The target was the SseB protein N-terminal domain-containing protein from Streptomyces, possibly a single domain of it.

Target sequence: MAGSDQPRPDAREETERRRRAFAVLLGEFRRTPVLVPLGDGPGPDAERGLLTADLGGVGFILAFSDEQALARYAVARGEAARKWRYRTVLGARLLDVAVPAAGVPCGVALDCADGEGGMVFPPVRGVVPDAVAVDVDGGAGDER

Starting nanobody, numbered sequentially along the chain: EVQLVESGGGLVQAGGSLRLSCVASGITSSIIFMAWYRQPPGNERDWVATIDDDDAEYADSVKGRFTVSRDNAKNTLYLQMNSLEPEDTATYYCWDELRKIWGQGTLVTVSS

Folding the sequences together gives this model.
């Protein structure tokens, strides 16, 4: 324990609990086949690439646990009647292979229409390979 | 950075075969989520096939006649087209679904 710059014991316990909870969910995600839709909805020119969203200048591949989760996303966008083409991809393959191949900072957002039922896997150390993590040069990585 | 270049198109009689290639260059990592599209004259680009490693899916109009494959050592995607029909006449494009990059296209003309 360092002097005055250490968190209070109950705050440290909560931080560790959140870290362990995330690690469990990351492990479960990595072992789970998920749906990755192709293209955006029926906008002016349908895209034919993996469905992505931008959050603060960082791209996220949008993935869904099942067809019901994808349907909730489609409803939220007013696209419930659309027939969605999608790939089924192991979560680990998204994080370990697709993210590095993207060539830009990239994460994965799981079940983005499900509020607290969804998860975000940012492109940071411990989530994606270090070579493509955005927090490598910052040195701020996994201190929390 | 990554560039896709198709080749192998040309003029062929109905019932014939062609093999198209798509070479990816400027790569620092693998090609993984790839597709073939085609654009018939005066029409929109239509999906033909997708491939993830060895898992492929095909449009109904080409099933059983076309086969997509990949050579990882050469970063090359192939489309083997057999039993060609005049309706297969189009410019054929390879597409990287992750990087969202088109190739330049290669023209296939199937004469009756």
């Amino acid at each position: 324990m360092a002097g005055s710059d250490q968190p209070r014991p109950d705050a440290r316990e909560e931080t560790e609990r959140r870290r362990r909870a995330f690690a469990v969910l990351l492990g479960e995600f990595r072992r789970t086949p998920v749906l990755v839709p192709l293209g955006d909805g029926p906008g002016p020119d349908a895209e034919r690439g993996l469905l992505t969203a931008d959050l603060g200048g960082v791209g996220f591949i949008l993935a869904f646990s099942d067809e019901q989760a994808l349907a909730r996303y489609a409803v939220a966008r007013g696209e419930a009647a659309r027939k969605w083409r999608y790939r089924t991809v192991l979560g680990a393959r998204l994080l370990d292979v697709a993210v590095p191949a993207a060539g830009v900072p990239c994460g994965v957002a799981l079940d983005c229409a499900d509020g607290e039922g969804g998860m975000v896997f940012p492109p940071v150390r411990g989530v994606v390979p270090d070579a493509v993590a955005v927090d490598v040069d910052g040195g701020a990585g996994d201190e929390r | 950075e990554v560039q896709l270049v198709e080749s192998g198109g040309g003029l062929v009689q109905a019932g014939g075969s062609l093999r198209l290639s798509c070479v990816a260059s400027g790569i620092t990592s693998s090609i993984i989520f790839m597709a073939w599209y085609r654009q018939p004259p005066g029409n929109e680009r239509d999906w033909v096939a997708t491939i993830d490693d060895d898992d492929a899916e095909y449009a109904d109009s080409v099933k059983g006649r076309f086969t997509v494959s990949r050579d990882n050592a050469k970063n090359t995607l192939y489309l083997q087209m057999n039993s060609l029909e005049p309706e297969d006449t189009a410019t054929y494009y390879c597409w990287d679904e992750l990087r969202k990059i088109w190739g330049q296209g290669t023209l296939v003309t199937v004469s009756s």

All structures and binding outcomes described here were predicted by computation, not measured.

The first candidate changed the binder's phenylalanine 33 to glutamine, in CDR1. With glutamine in place, predicted binding was far weaker than for the starting design. Phe33 had rested against the target's Leu50, Arg87 and Val89, whereas the variant could not be docked with confidence. A polar amide was probably a poor replacement for a ring on this largely hydrophobic patch.

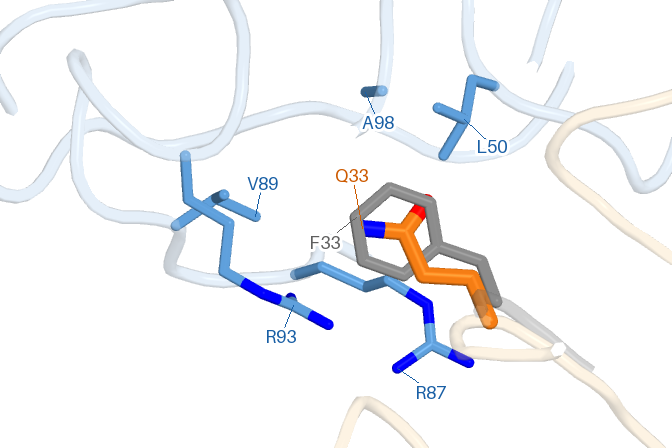
Phenylalanine 33 to glutamine, overlaid on the earlier pose near target Leu50, Arg87 and Val89, with the old side chain gray, the new one orange and target residues blue. In every panel, a dashed line is a polar contact in that particular model; only those that persist from model to model count as bonds in the text.

For arginine 99 to glycine, in CDR3, the predicted effect was strongly unfavorable. Arg99 had touched the target's Ala101 and hydrogen-bonded to its backbone. No reliable pose emerged with glycine, which removes the side chain and may also have loosened the loop.

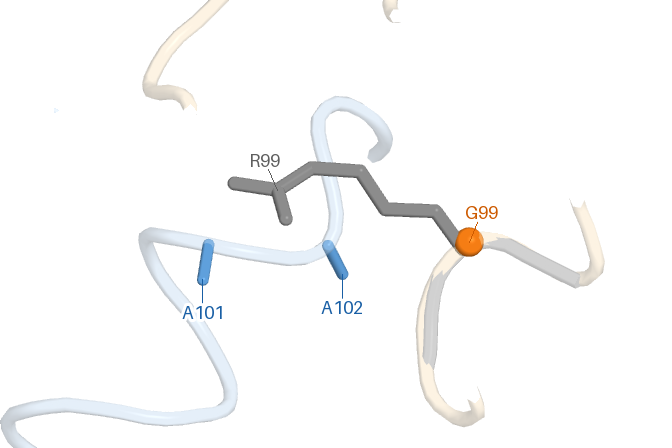
Arginine 99 to glycine, overlaid on the earlier pose beside target Ala101 and Ala102.

Modeling suggested that changing lysine 100 to threonine, also in CDR3, cost the binder much of its affinity. Lys100 had lain against the target's Gly49 and hydrogen-bonded to Thr52 and the Leu50 backbone. The variant's placement was uncertain; threonine may have been too short to reach these partners.

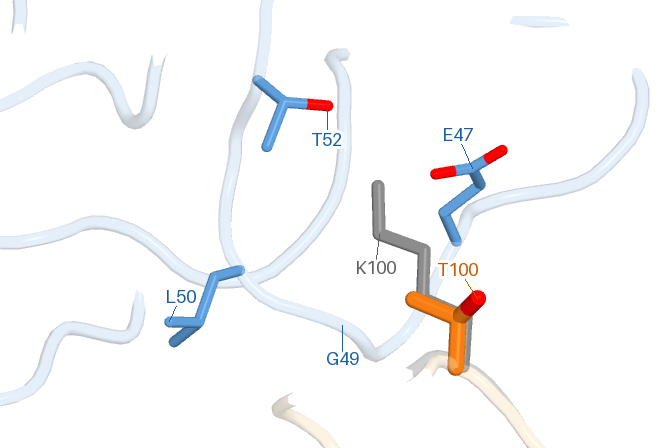
Lysine 100 to threonine, overlaid on the earlier pose near target Gly49, Leu50 and Thr52.

With isoleucine 51 changed to arginine in CDR2, predicted binding was about the same, so the starting sequence remained the working design. Ile51's backbone had hydrogen-bonded to the target's Arg87. Arg51 made no lasting contact and the binder's Asp52 lost its salt bridge to target Arg93, but neighboring Thr50 engaged Arg87, perhaps compensating.

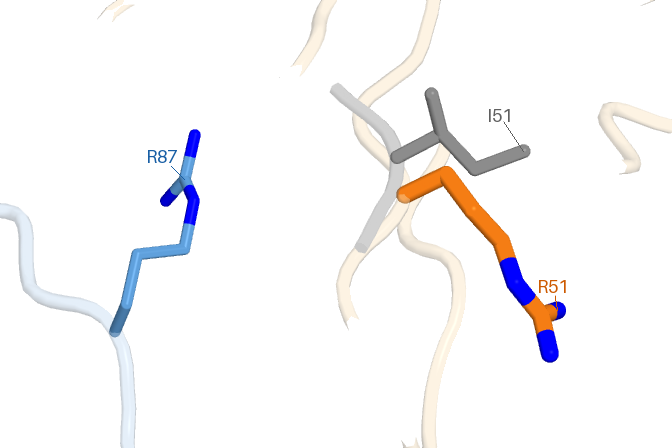
Isoleucine 51 to arginine, with target Arg87.

The substitution of lysine 100 to leucine was computed to be strongly unfavorable. As with threonine, no trustworthy pose was found. Leucine has neither lysine's reach nor its charged amine, so it was probably unable to maintain the polar contacts around the target's Leu50 and Thr52.

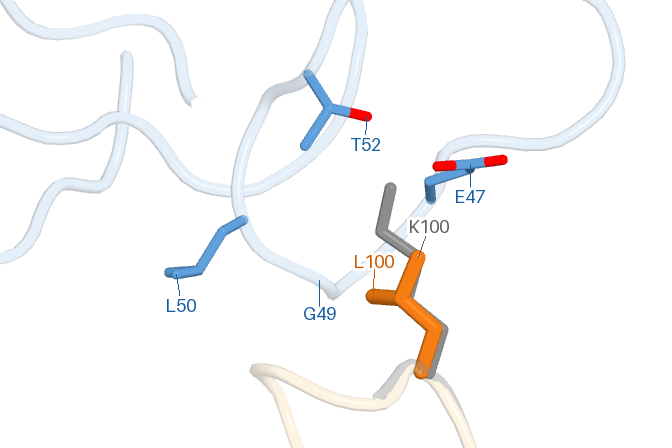
Lysine 100 to leucine, overlaid on the earlier pose near target Gly49, Leu50 and Thr52.

On changing isoleucine 32 to tryptophan in CDR1, the binder kept roughly its modeled affinity, and the working design stood. Ile32 had contacted the target's Val97, Ala98 and Ala101; the larger ring lay against Val89, Arg93 and Val97. The binder's Asp52 switched its salt bridge from target Arg93 to Arg87, and Trp95 lost a hydrogen bond to the target's Arg48 backbone. Gains and losses apparently balanced.

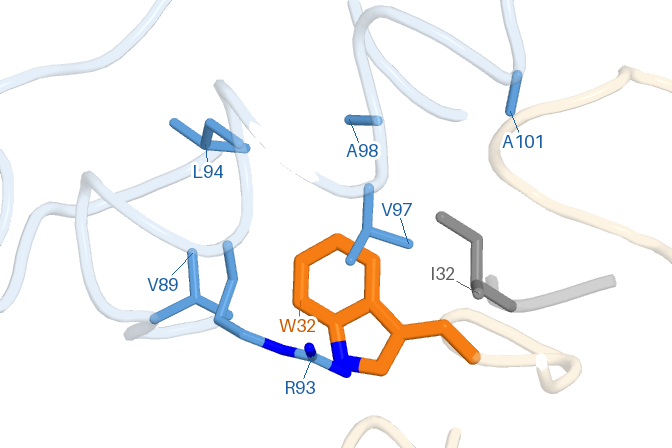
Isoleucine 32 to tryptophan, with target Val89, Arg93, Val97, Ala98 and Ala101.

With methionine 34 changed to leucine in CDR1, predicted binding was stronger, and this became the working design. Met34 had made a backbone hydrogen bond to the target's Arg87, which Leu34 only grazed. The binder's Ile32 now bonded to Arg87 through its backbone and packed against target Arg93, while Phe33 reached target Ala98. The Asp52 salt bridge to Arg93 disappeared. The benefit seemed indirect, as though leucine had seated the loop better.

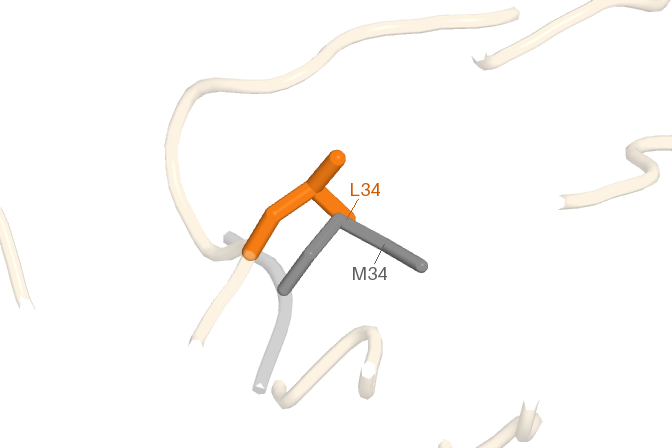
Methionine 34 to leucine, with no target residue near enough to draw.

For isoleucine 32 to tyrosine, the predicted effect was unfavorable relative to the new working design. Tyr32 kept the backbone bond to the target's Arg87 and added a hydrogen bond to Arg93, but left Val97. The binder's Phe33, Glu97 and Leu98 also lost some packing, which the new polar contact apparently could not repay.

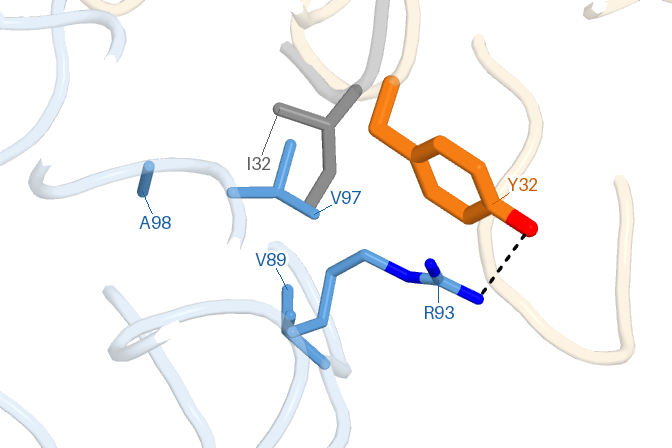
Isoleucine 32 to tyrosine, with target Val89, Arg93, Val97 and Ala98.

Modeling suggested a loss of affinity when leucine 34 was changed to arginine. Arg34 had no consistent target contact. The binder's Asp55 gained a salt bridge to target Arg87, but Ile32 lost its backbone bond there, and framework residues Tyr37 and Arg45 lost hydrogen bonds to the target. A long, charged side chain may have unsettled CDR1.

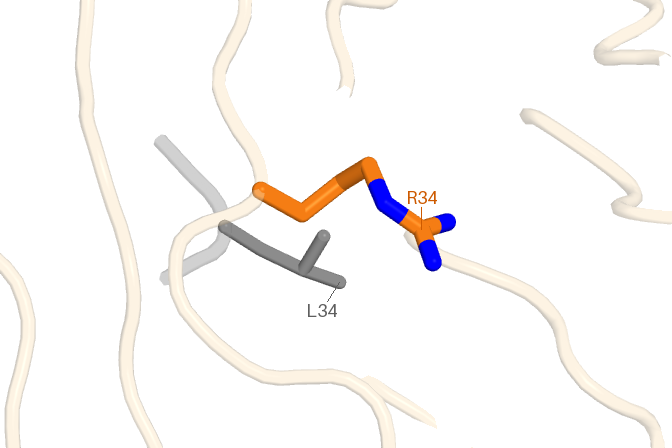
Leucine 34 to arginine, with no target residue within drawing range.

With phenylalanine 33 changed to methionine, predicted binding was much weaker. Met33 still touched the target's Leu50 and Arg87 but gave up Val89, Leu94 and Ala98, and the binder's Ile32 lost its backbone bond to Arg87. Taken with the glutamine result, this suggested that the patch needed a broad, rigid ring as well as hydrophobicity.

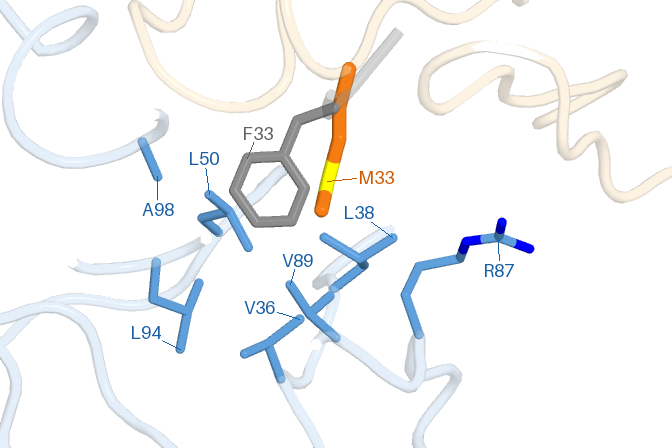
Phenylalanine 33 to methionine, with target Leu50, Arg87, Val89, Leu94 and Ala98.

The computed effect of leucine 34 to phenylalanine was strongly unfavorable. Phe34 did not engage the target, and the binder's Ile32 again lost its bond to target Arg87. The binder's Asp52 regained its salt bridge to target Arg93 but released the Thr88 backbone. The ring was perhaps too bulky for a position that seemed to support the loop.

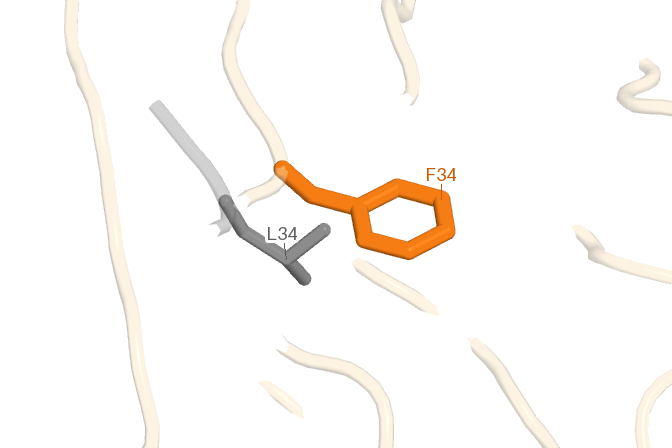
Leucine 34 to phenylalanine, with no target residue close enough to show.

Upon changing isoleucine 32 to leucine, the binder gained modeled affinity, and this candidate became the working design, carrying both Leu32 and Leu34. Leu32 preserved the backbone bond to the target's Arg87 and the packing against Arg93 and Val97, and took over the Val89 contact from the binder's Phe33. Branching farther from the backbone may have fitted this surface better, although a few contacts elsewhere lapsed.

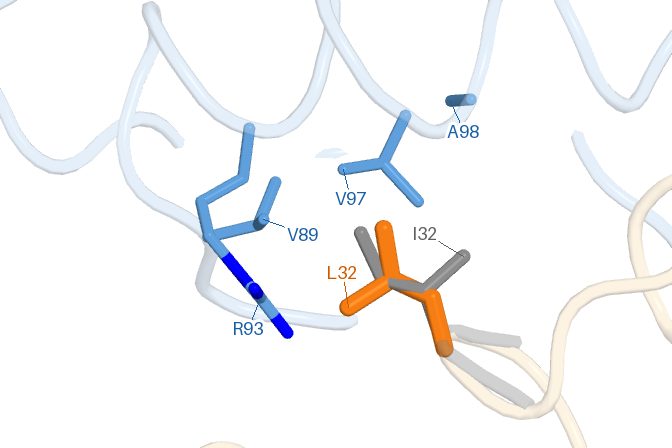
Isoleucine 32 to leucine, with target Val89, Arg93, Val97 and Ala98.

With aspartate 55 changed to serine in CDR2, predicted binding was essentially unchanged, and the substitution was not kept. Neither residue held a contact with the target, so the negative charge appeared dispensable.

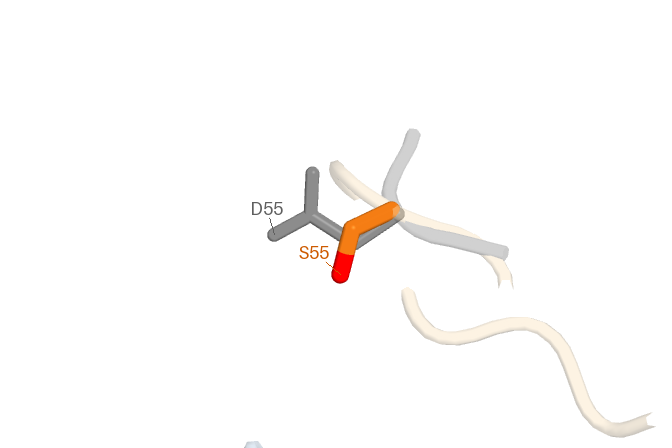
Aspartate 55 to serine, with no target residue near enough to draw.

For lysine 100 to tyrosine, the predicted effect was unfavorable. Lys100 now touched only the target's Gly49; Tyr100 kept that contact, reached Asp45 and bonded to the Leu50 backbone. The binder's Arg99, however, lost its bond to the target's Ala102 backbone. All replacements tried here removed a positive charge near acidic target residues, which may have mattered, but the contacts alone did not explain the result.

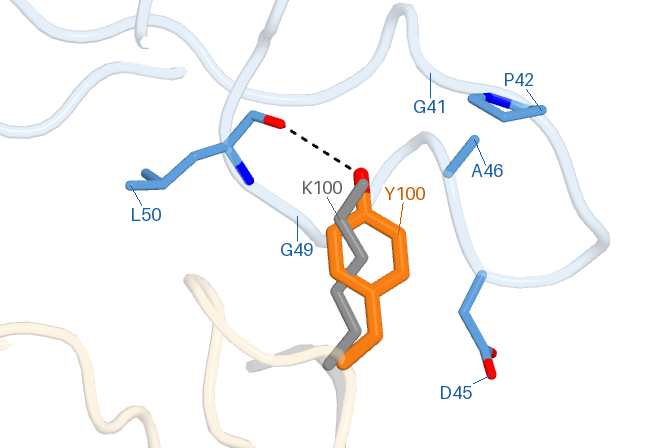
Lysine 100 to tyrosine, with target Asp45, Gly49 and Leu50.

Modeling suggested that affinity fell on changing glutamate 97 to aspartate in CDR3. Asp97 retained the salt bridge to the target's Arg87 and the backbone pairing with Leu50, but packed against Gly49 instead of Arg87. The binder's Arg45 and Trp95 lost hydrogen bonds to target Arg48, as did Arg99 to Ala102. Holding the salt bridge with a shorter side chain may have shifted the binder, despite new CDR1 contacts.

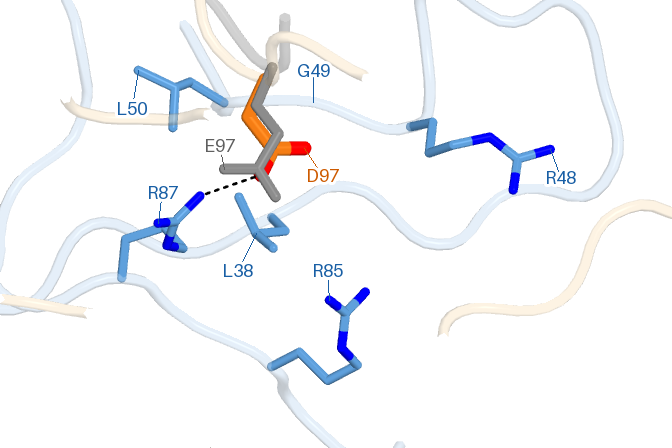
Glutamate 97 to aspartate, with target Leu38, Arg48, Gly49, Leu50 and Arg87.

With isoleucine 31 changed to alanine in CDR1, predicted binding stayed about level, and the working design was retained. Neither side chain made steady contact with the target. A new salt bridge from the binder's Asp53 to target Arg93 brought no evident benefit.

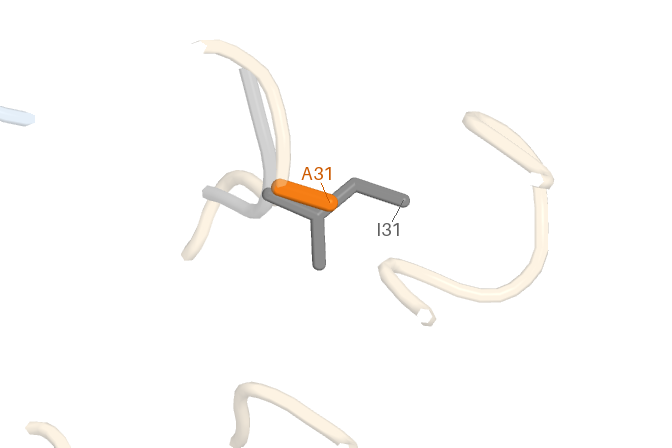
Isoleucine 31 to alanine, with no target residue within drawing range.

The substitution of leucine 32 to phenylalanine was computed to be unfavorable. The ring spread farther, adding the target's Leu50, Leu94 and Ala98, but the backbone bond to Arg87 was lost. The binder's Phe33 lost target Leu94, and Tyr37 and Arg45 lost contacts with target Arg48. The extra packing seemed to come at the expense of the surrounding fit.

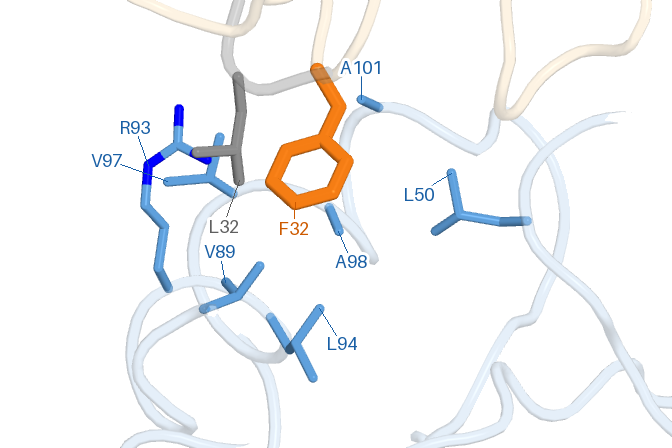
Leucine 32 to phenylalanine, with target Leu50, Val89, Arg93, Leu94, Val97 and Ala98.

The best design overall therefore combined isoleucine 32 to leucine with methionine 34 to leucine. It was predicted to bind far better than the starting nanobody, with a confidently modeled interface.

Final sequence: EVQLVESGGGLVQAGGSLRLSCVASGITSSILFLAWYRQPPGNERDWVATIDDDDAEYADSVKGRFTVSRDNAKNTLYLQMNSLEPEDTATYYCWDELRKIWGQGTLVTVSS

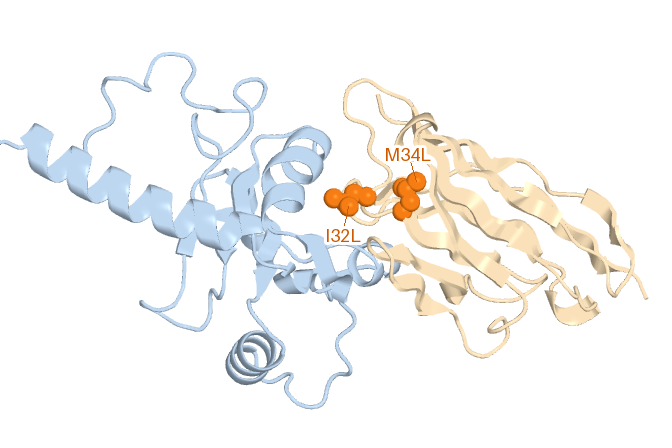
The final complex, with the target pale blue, the binder pale orange and the substituted side chains as orange spheres.

For this target, the predictions favored hydrophobic CDR1 side chains against the target's Leu50, Val89, Leu94, Val97 and Ala98: an aromatic ring at binder position 33 and leucine at 32, where rings brought no improvement. Leucine was also preferred at 34, apparently for loop support. In CDR3, they favored glutamate's full length at 97, paired with target Arg87, along with Arg99 by the target's Ala101 and Ala102 and Lys100 by its Gly49. The binder's Leu98 added hydrophobic packing, Asp52 paired with target Arg87, and Tyr37, Arg45, Trp95 and Trp102 gathered around target Arg48, though these positions went untested. Binder positions 31, 51 and 55 tolerated the changes tried.

The predictions argued against flexible or polar replacements at 33, aromatic or charged residues at 34, shortening at 97, and removing the basic side chains at 99 and 100. Salt bridges to the target's Arg93 did not track with improvement, and added contacts were a poor trade when the network around its Arg87 and Arg48 came apart.